# Sequence variants of a minibinder against ecotin

The target is ecotin from Enterobacterales: MNRATIAGWVLTGISGLFALSASANDSLKAYPTTLPGLHRHVIQLPTLANEADQQVELIIGKEEQVDCNATSLLGTLTTETVKGWGYDYYQVAIKPGRLSTKMACVPNTKKKRFITLPLDTAQRFIRYNSKLPIVVYAPQEIAINYRIWQAKSAVMTAEQK

The starting design is a 63-residue minibinder: MTEEELEEAEVEAGSNPMYQYDGDGNWTRVPIEDLSEPILEEIDEQVRERIRERFEAEREAQQ

Folding the sequences together gives this model.
Amino acid sequence: MNRATIAGWVLTGISGLFALSASANDSLKAYPTTLPGLHRHVIQLPTLANEADQQVELIIGKEEQVDCNATSLLGTLTTETVKGWGYDYYQVAIKPGRLSTKMACVPNTKKKRFITLPLDTAQRFIRYNSKLPIVVYAPQEIAINYRIWQAKSAVMTAEQK
Amino acid sequence: MTEEELEEAEVEAGSNPMYQYDGDGNWTRVPIEDLSEPILEEIDEQVRERIRERFEAEREAQQ
């Protein structure tokens, strides 16, 4: 059947795409698209069988030309709650200035490095949960990077001594 | 990286004072007791990396 085959092909493809798009939009509807002076960053994690064995490390910073001195950003990461919902999101505020060593450097040795905002362990590591997006608002120059940490499966026992 | 290079990196990381730069040419020393552990670890790791890069560059220049 020529017309049904063509219509079924197009409808099947379109229906599948629309369903996926609608699901993604629903998960983010409660979050404002922007906040004043801030850009929204979204981490959506894939579903895994072993999510409890994993953590998400946040890596917050920017590229900057720096010399041989160690350098970090100054600022805060705070947890906020969406009004009327209960979903959490994160907000980055960056202060002017830097925290740095002050060593003499070889002249003309500046290079581009990713300078981070140091985080406490509790802020740096987020539980892996594919059911909730990680939503972070940050100033335009700030990148929100992440990587996955995975526990080994073996539980070991301490020796009594 | 040699054992001597690694040891030097560890000493330098532990002995470098920290400063806050205000973006306006002013440097204020920050006492170690005012720095959180995550900050101290971050800075120490960067100092070790800088020292390693220096030794690698010197080795390459000497062939």

The site centres on an ecotin strand, Arg98 to Thr101, which pairs with the binder's first strand and leads into a loop carrying Lys102 and Met103. The binder's second helix lies across a neighbouring surface that includes Cys68, Ala70, Arg113 and Pro118. Every residue named here with a number above 63 belongs to ecotin, and the rest belong to the binder.

All structures are computed, and every verdict on binding comes from a predicted score for the interface, not a measurement. Each variant is made from and compared with the parent sequence, meaning the best design up to that point.

## 1. P38A + Q46E

In the binder's second helix, Pro38 rests against ecotin's Leu119 and Asp120, while Gln46 touches Ala70 and hydrogen-bonds to the Thr71 backbone. Predicted binding is weaker with these mutations, and no reliable complex emerges. One possible cause is that glutamate cannot donate a hydrogen bond as glutamine does.

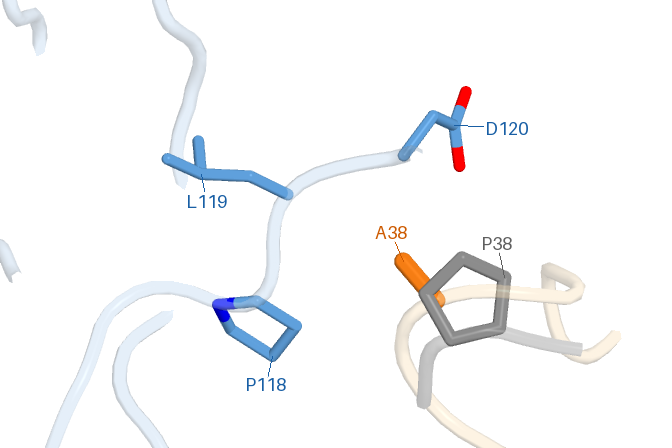
P38A beside ecotin's Pro118, Leu119 and Asp120, with the old side chain gray, the new one orange and target residues blue. Throughout, dashed lines are the polar contacts of just the one model drawn; the description keeps to bonds found in a majority of the models.

## 2. W27A + P38A

Trp27, in the binder's second strand, lies against ecotin's Lys102, and Pro38 meets Leu119 and Asp120. By the score, the variant is about level with the parent sequence, which is retained. Ala27 has no consistent partner, while Ala38 keeps proline's contacts and adds Pro118. Neither original side chain appears essential here, which casts suspicion on Q46E in variant 1.

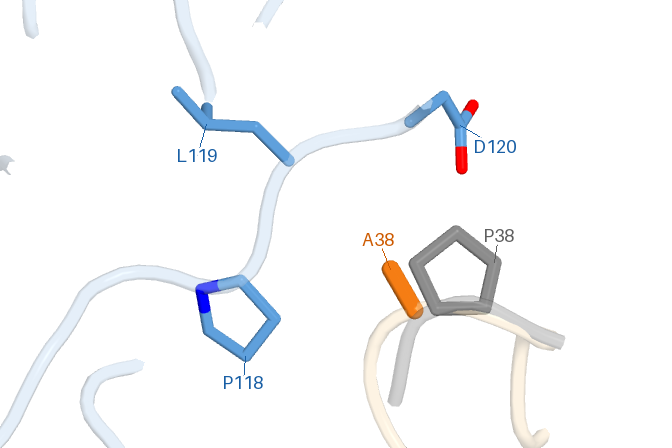
P38A with ecotin's Pro118, Leu119 and Asp120.

## 3. Y21F + R50A

Binder Tyr21 pairs with Arg98 through backbone atoms. Arg50 touches Cys68 and hydrogen-bonds to its backbone, close to the likewise positive Arg113. This variant is inferior by the score and cannot be placed on ecotin with confidence. Losing arginine's contacts may cost more than easing the repulsion saves, though the missing tyrosine hydroxyl could also matter.

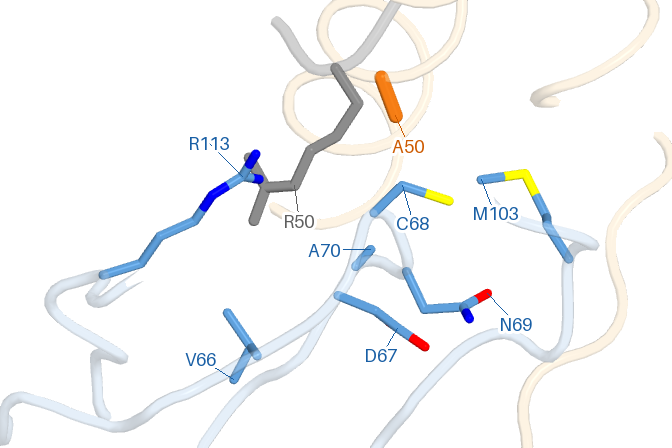
R50A near ecotin's Cys68, Ala70 and Arg113.

## 4. Q46H + R50D

Both binder residues hydrogen-bond to the backbone of one ecotin loop, Gln46 at Thr71 and Arg50 at Cys68. Replacing them weakens predicted binding. The pose is uncertain, but histidine and the short aspartate may be unable to reproduce those bonds, even though aspartate's charge complements Arg113.

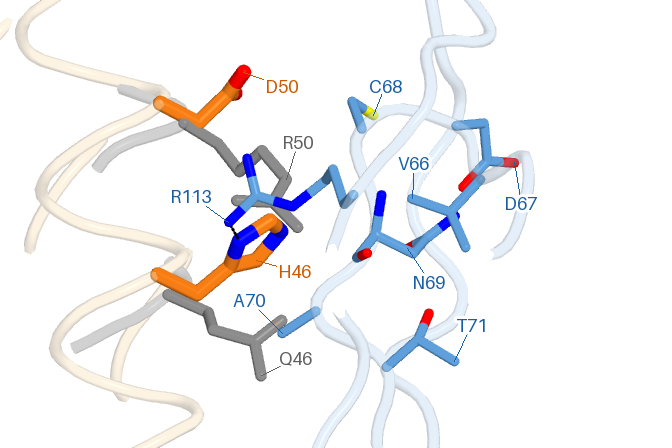
Q46H + R50D with ecotin's Cys68, Ala70, Thr71 and Arg113.

## 5. P17N + M18V

Pro17, in the loop before the binder's first strand, only grazes Ser100, Thr101 and Lys102. Met18 lies across Leu99, Ser100 and Thr101. Predicted binding is far stronger, and the variant becomes the parent sequence.

Asn17 bonds to the Lys102 backbone through both its main chain and its side chain. Val18 contacts only Leu99, and binder Asn16 and Leu35 lose their close contacts. Asparagine's polar amide and tolerance of turns probably extend the strand pairing, and valine suits a strand, but their contributions cannot be separated.

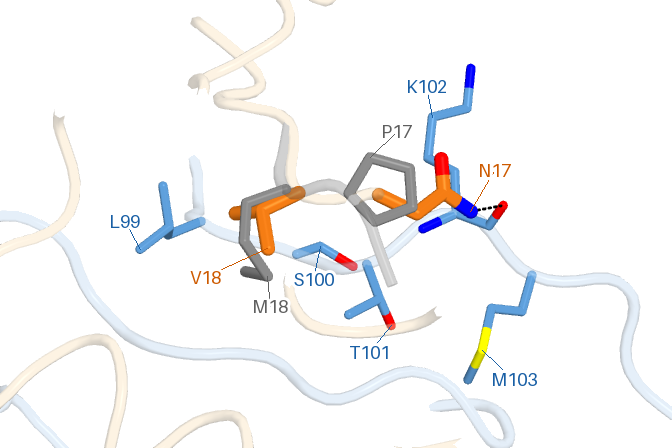
P17N + M18V along ecotin's Leu99 to Met103.

## 6. Y19K + R50I

Binder Tyr19 pairs with the Ser100 backbone and leans on Lys102, while Arg50 touches Cys68 and Arg113. The result is far inferior by the score, with no dependable pose. Lys19 may be repelled by Lys102, and isoleucine lacks arginine's reach.

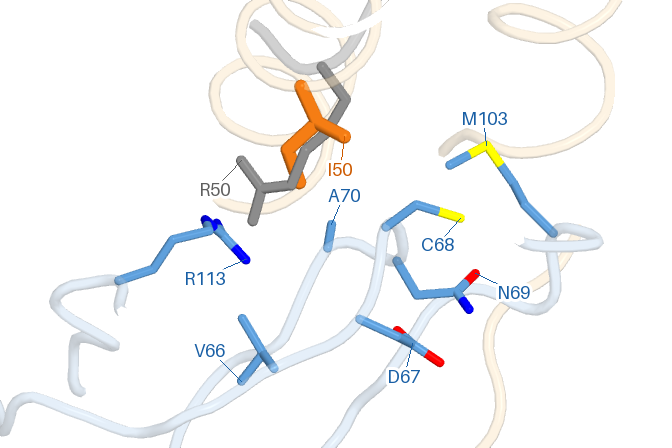
R50I among ecotin's Cys68, Ala70 and Arg113.

## 7. Y19F + L35W

These mutations remove the hydroxyl from Tyr19, the partner of Ser100 and Lys102, and enlarge Leu35, a binder loop residue that brushes Leu99. Predicted binding is much weaker. No trustworthy complex is available to explain why, although tryptophan may be too bulky for this loop.

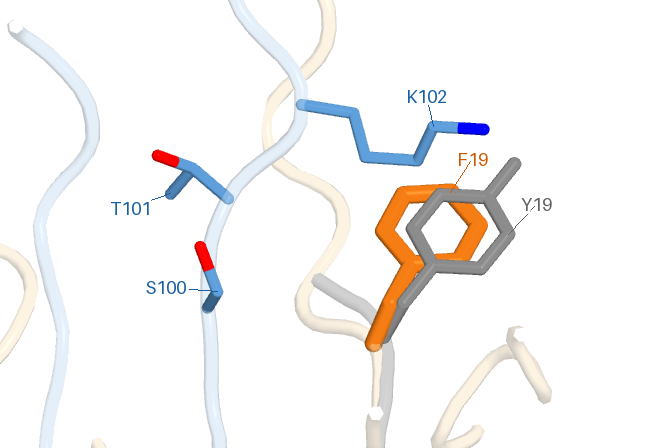
Y19F beside ecotin's Ser100, Thr101 and Lys102.

## 8. L35I + I43V

Binder Leu35 is in slight contact with Leu99, as is helical Ile43 with Ala70, Leu99 and Thr101. The score puts this variant far below the parent sequence. Ile35 has no stable contact, Val43 skims Ala70 and Thr101, and Asn17 loses its bonds to Lys102. The original residues may support the binder's own packing and so position its strand.

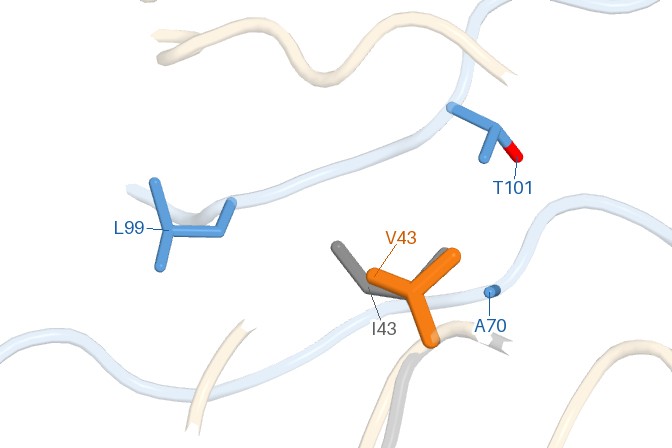
I43V with ecotin's Ala70, Leu99 and Thr101.

## 9. N17W + L35V

Binder Asn17 hydrogen-bonds to the Lys102 backbone, and Leu35 sits just within reach of Leu99. Predicted binding weakens sharply, leaving the pose unresolved. Tryptophan probably cannot mimic the compact amide of asparagine, though shortening position 35 may contribute.

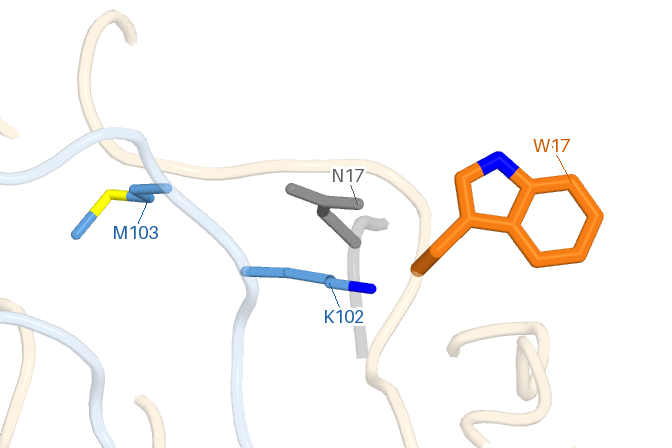
N17W next to ecotin's Lys102 and Met103.

## 10. I39L + V47M

In the binder's second helix, Ile39 bridges Leu99 and Pro118, and Val47 lightly touches Ala70. By the score, the pair is inferior. Met47 reaches Ala70 and Met103, Ile43 meets Ala70, and Arg50 bonds to the Asn69 backbone. However, Leu39 loses Pro118 and Asn17 loses its bonds to Lys102, which apparently outweighs those gains.

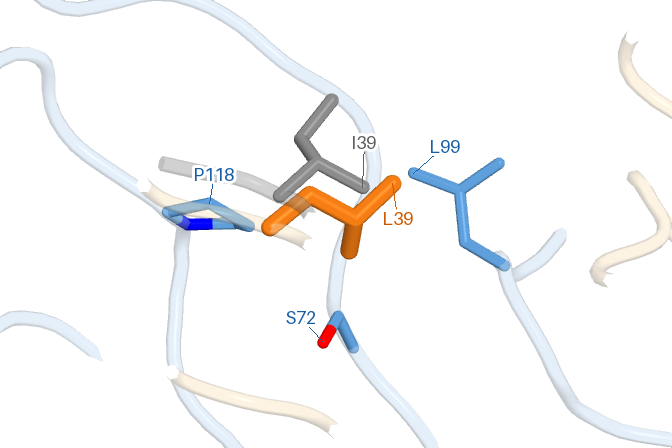
I39L with ecotin's Ser72, Leu99 and Pro118.

## 11. Y21I + V47L

Binder Tyr21 contributes a backbone hydrogen bond with Arg98, and Val47 scarcely reaches Ala70. The variant is superior by the score, so both mutations join the parent sequence.

Ile21 preserves the backbone bond, and Leu47 settles against Ala70 and Thr101. Asn17 now also nestles against Lys102, and Glu53 gains a salt bridge to Lys111, while Trp27 leaves Ser100. Leucine plausibly fills space that valine leaves open, and isoleucine favors strands, but neither mutation is tested alone.

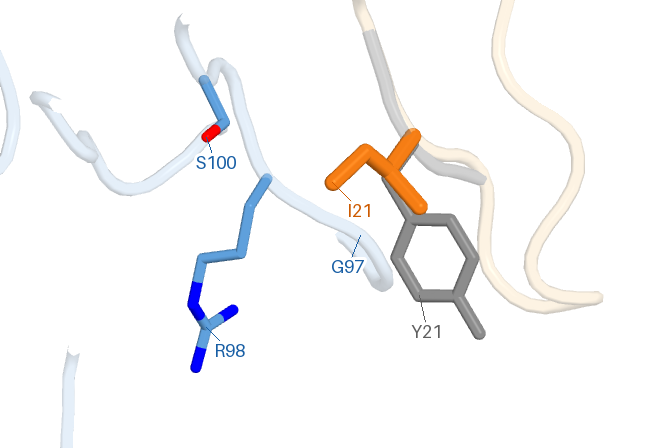
Y21I beside ecotin's Gly97, Arg98 and Ser100.

## 12. I39F + E49K

Binder Ile39 sits on Leu99 and Pro118, and Glu49 lies at the fringe of Arg113. Predicted binding comes out weaker. Phe39 keeps both partners and adds Ser72 and Leu74, but Lys49 brings positive charge near Arg113, and the bridge from Glu53 to Lys111 disappears. Repulsion may outweigh the extra packing.

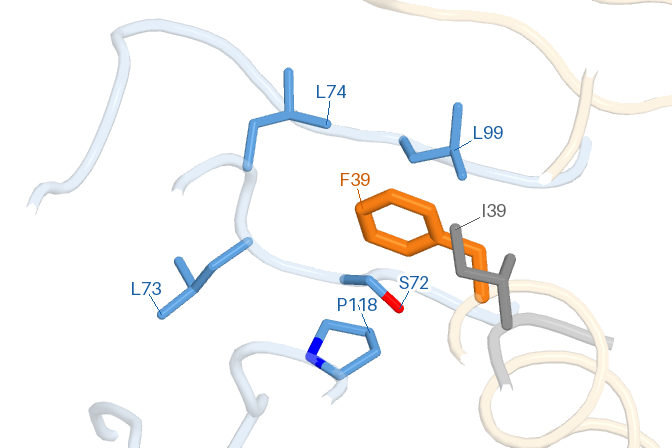
I39F among ecotin's Ser72, Leu74, Leu99 and Pro118.

## 13. G14L + W27Y

Gly14, in the binder's first helix, makes glancing contact with Thr101 and Met103, and Trp27 rests on Lys102. The parent sequence remains superior by the score. Leu14 reaches Met103, Tyr27 retains Lys102 and Glu49 bridges to Arg113, while Asn17 fits less closely against Lys102. These contacts do not clearly explain the decline.

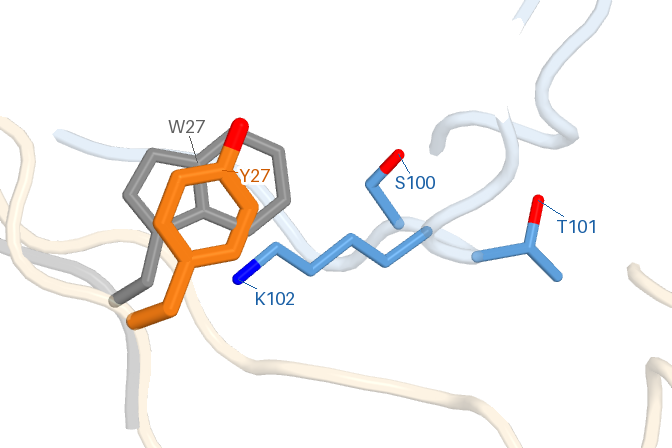
W27Y with ecotin's Ser100, Thr101 and Lys102.

## 14. V18S + E53K

Binder Val18 contacts Leu99, and Glu53 forms salt bridges with Lys111 and Arg113. Far weaker predicted binding follows, without a credible pose. Serine offers little hydrophobic surface, and lysine would face positive residues, so either mutation could be responsible.

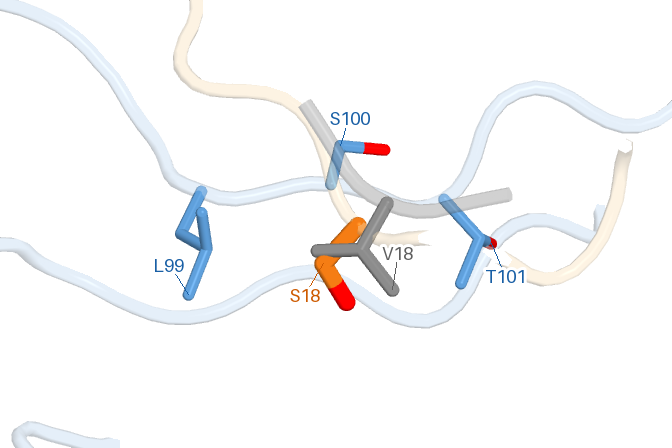
V18S against ecotin's Leu99, Ser100 and Thr101.

## 15. I21K + F55L

Binder Ile21 pairs with the Arg98 backbone, whereas Phe55, in the second helix, has no regular contact with ecotin. The variant is greatly inferior by the score. Lys21 keeps the backbone bond and Leu55 stays off the interface, but Asn17 loses its hold on Lys102. Positive charge near Arg98 or altered packing within the binder might shift the strand.

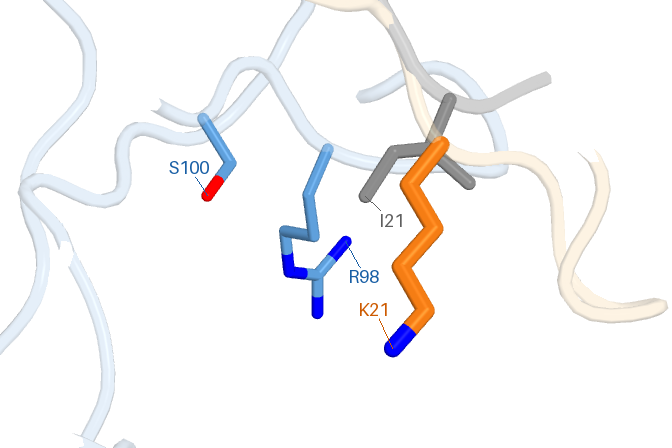
I21K near ecotin's Arg98 and Ser100.

## 16. N17V + I51L

Binder Asn17 both touches and hydrogen-bonds to Lys102, while helical Ile51 has no steady partner on ecotin. These mutations make predicted binding much weaker. Val17 merely skims Ser100 to Lys102, Leu51 remains uninvolved, and Leu47 loses Thr101. Valine has a backbone NH yet fails to pair, suggesting that asparagine offers more than the removal of proline, although I51L could act indirectly.

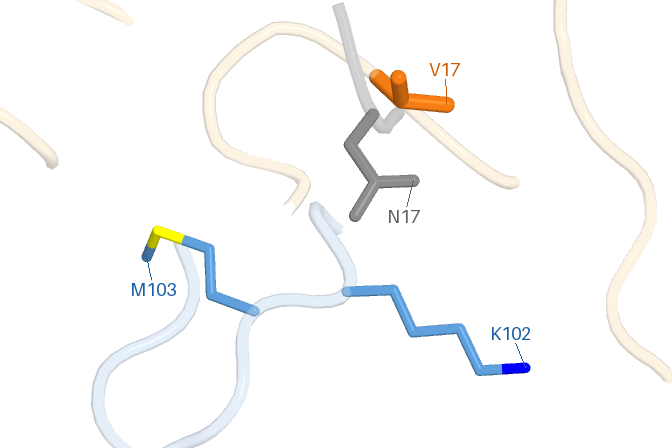
N17V beside ecotin's Lys102 and Met103.

## 17. Y19K + I39T

Binder Tyr19 engages Ser100 and Lys102, and Ile39 spans Leu99 and Pro118. Judged by the score, this combination is far inferior. Lys19 maintains tyrosine's contacts, but Thr39 loses Leu99, Trp27 leaves Lys102, and Glu53 no longer bridges to Lys111. Reduced hydrophobic cover and a positive charge beside Lys102 are both plausible causes.

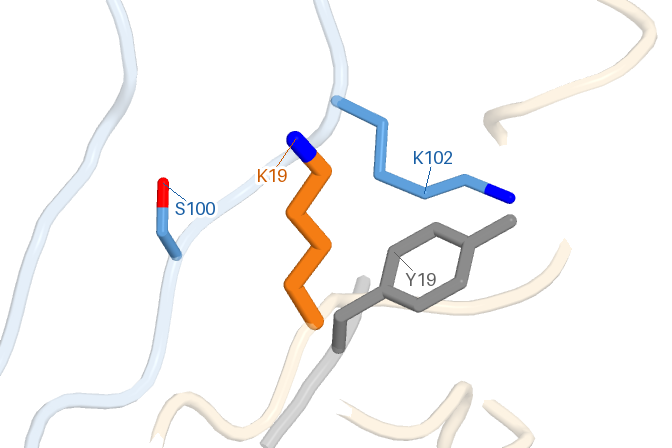
Y19K with ecotin's Ser100 and Lys102.

## 18. N16Q + Q20L

Binder Asn16 has no persistent contact in the parent sequence, and Gln20, in the first strand, touches Leu74. Predicted binding weakens. Gln16 gains Thr101 and Met103, and Leu20 contacts Leu74 and Leu99, but Asn17 releases Lys102. The added packing seems a poor exchange for those hydrogen bonds.

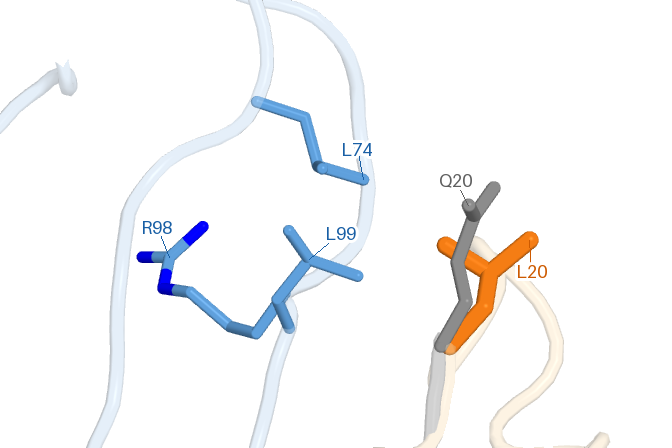
Q20L among ecotin's Leu74, Arg98 and Leu99.

## 19. L35S + E53K

Binder Leu35 grazes Leu99, and Glu53 pairs with Lys111 and Arg113. Predicted binding is far weaker, and the binder's placement is uncertain. The charge reversal, shared with variant 14, is a likely cause, though serine may also loosen the binder's loop.

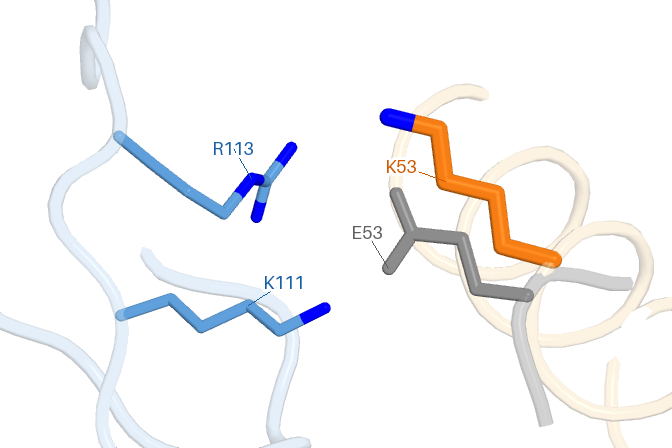
E53K with ecotin's Lys111 and Arg113.

## The best design

Variant 11 carries P17N + M18V + Y21I + V47L. It is far superior to the starting design by the score, and its interface is predicted with confidence.

Its sequence is: MTEEELEEAEVEAGSNNVYQIDGDGNWTRVPIEDLSEPILEEIDEQLRERIRERFEAEREAQQ

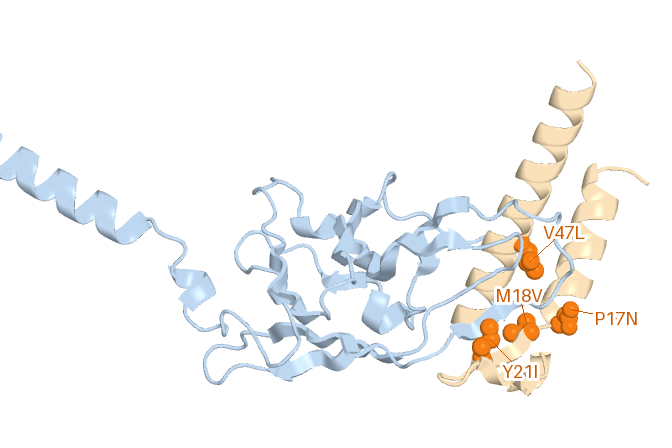
The final complex, with ecotin pale blue, the binder pale orange and side chains that differ from the start as orange spheres.

## What ecotin wants from a binder

The predictions favor a strand whose backbone pairs with ecotin's Lys102, Ser100 and Arg98 through binder positions 17, 19 and 21. Asparagine is preferred at 17, and every variant that loses its bonds to Lys102 is inferior by the score, even when it gains contacts elsewhere. The favored strand has valine at 18 against Leu99, tyrosine at 19 against Lys102, glutamine at 20 against Leu74 and isoleucine at 21.

Along the second helix, the predictions favor aliphatic side chains at 39 and 47, with isoleucine spanning Leu99 and Pro118 and leucine meeting Ala70 and Thr101. Polar residues complete that face: Glu42, never varied, bonds to Ser72 and Thr116, Gln46 bonds to Thr71, Arg50 reaches Cys68, and acidic Glu53 pairs with Lys111 and Arg113.

The predictions disfavor lysine at 19, 21, 49 or 53, all near positive ecotin residues, as well as replacements for Gln46, Arg50 or the lightly engaged Leu35. Because every variant changes two positions, these preferences remain inferences from paired mutations.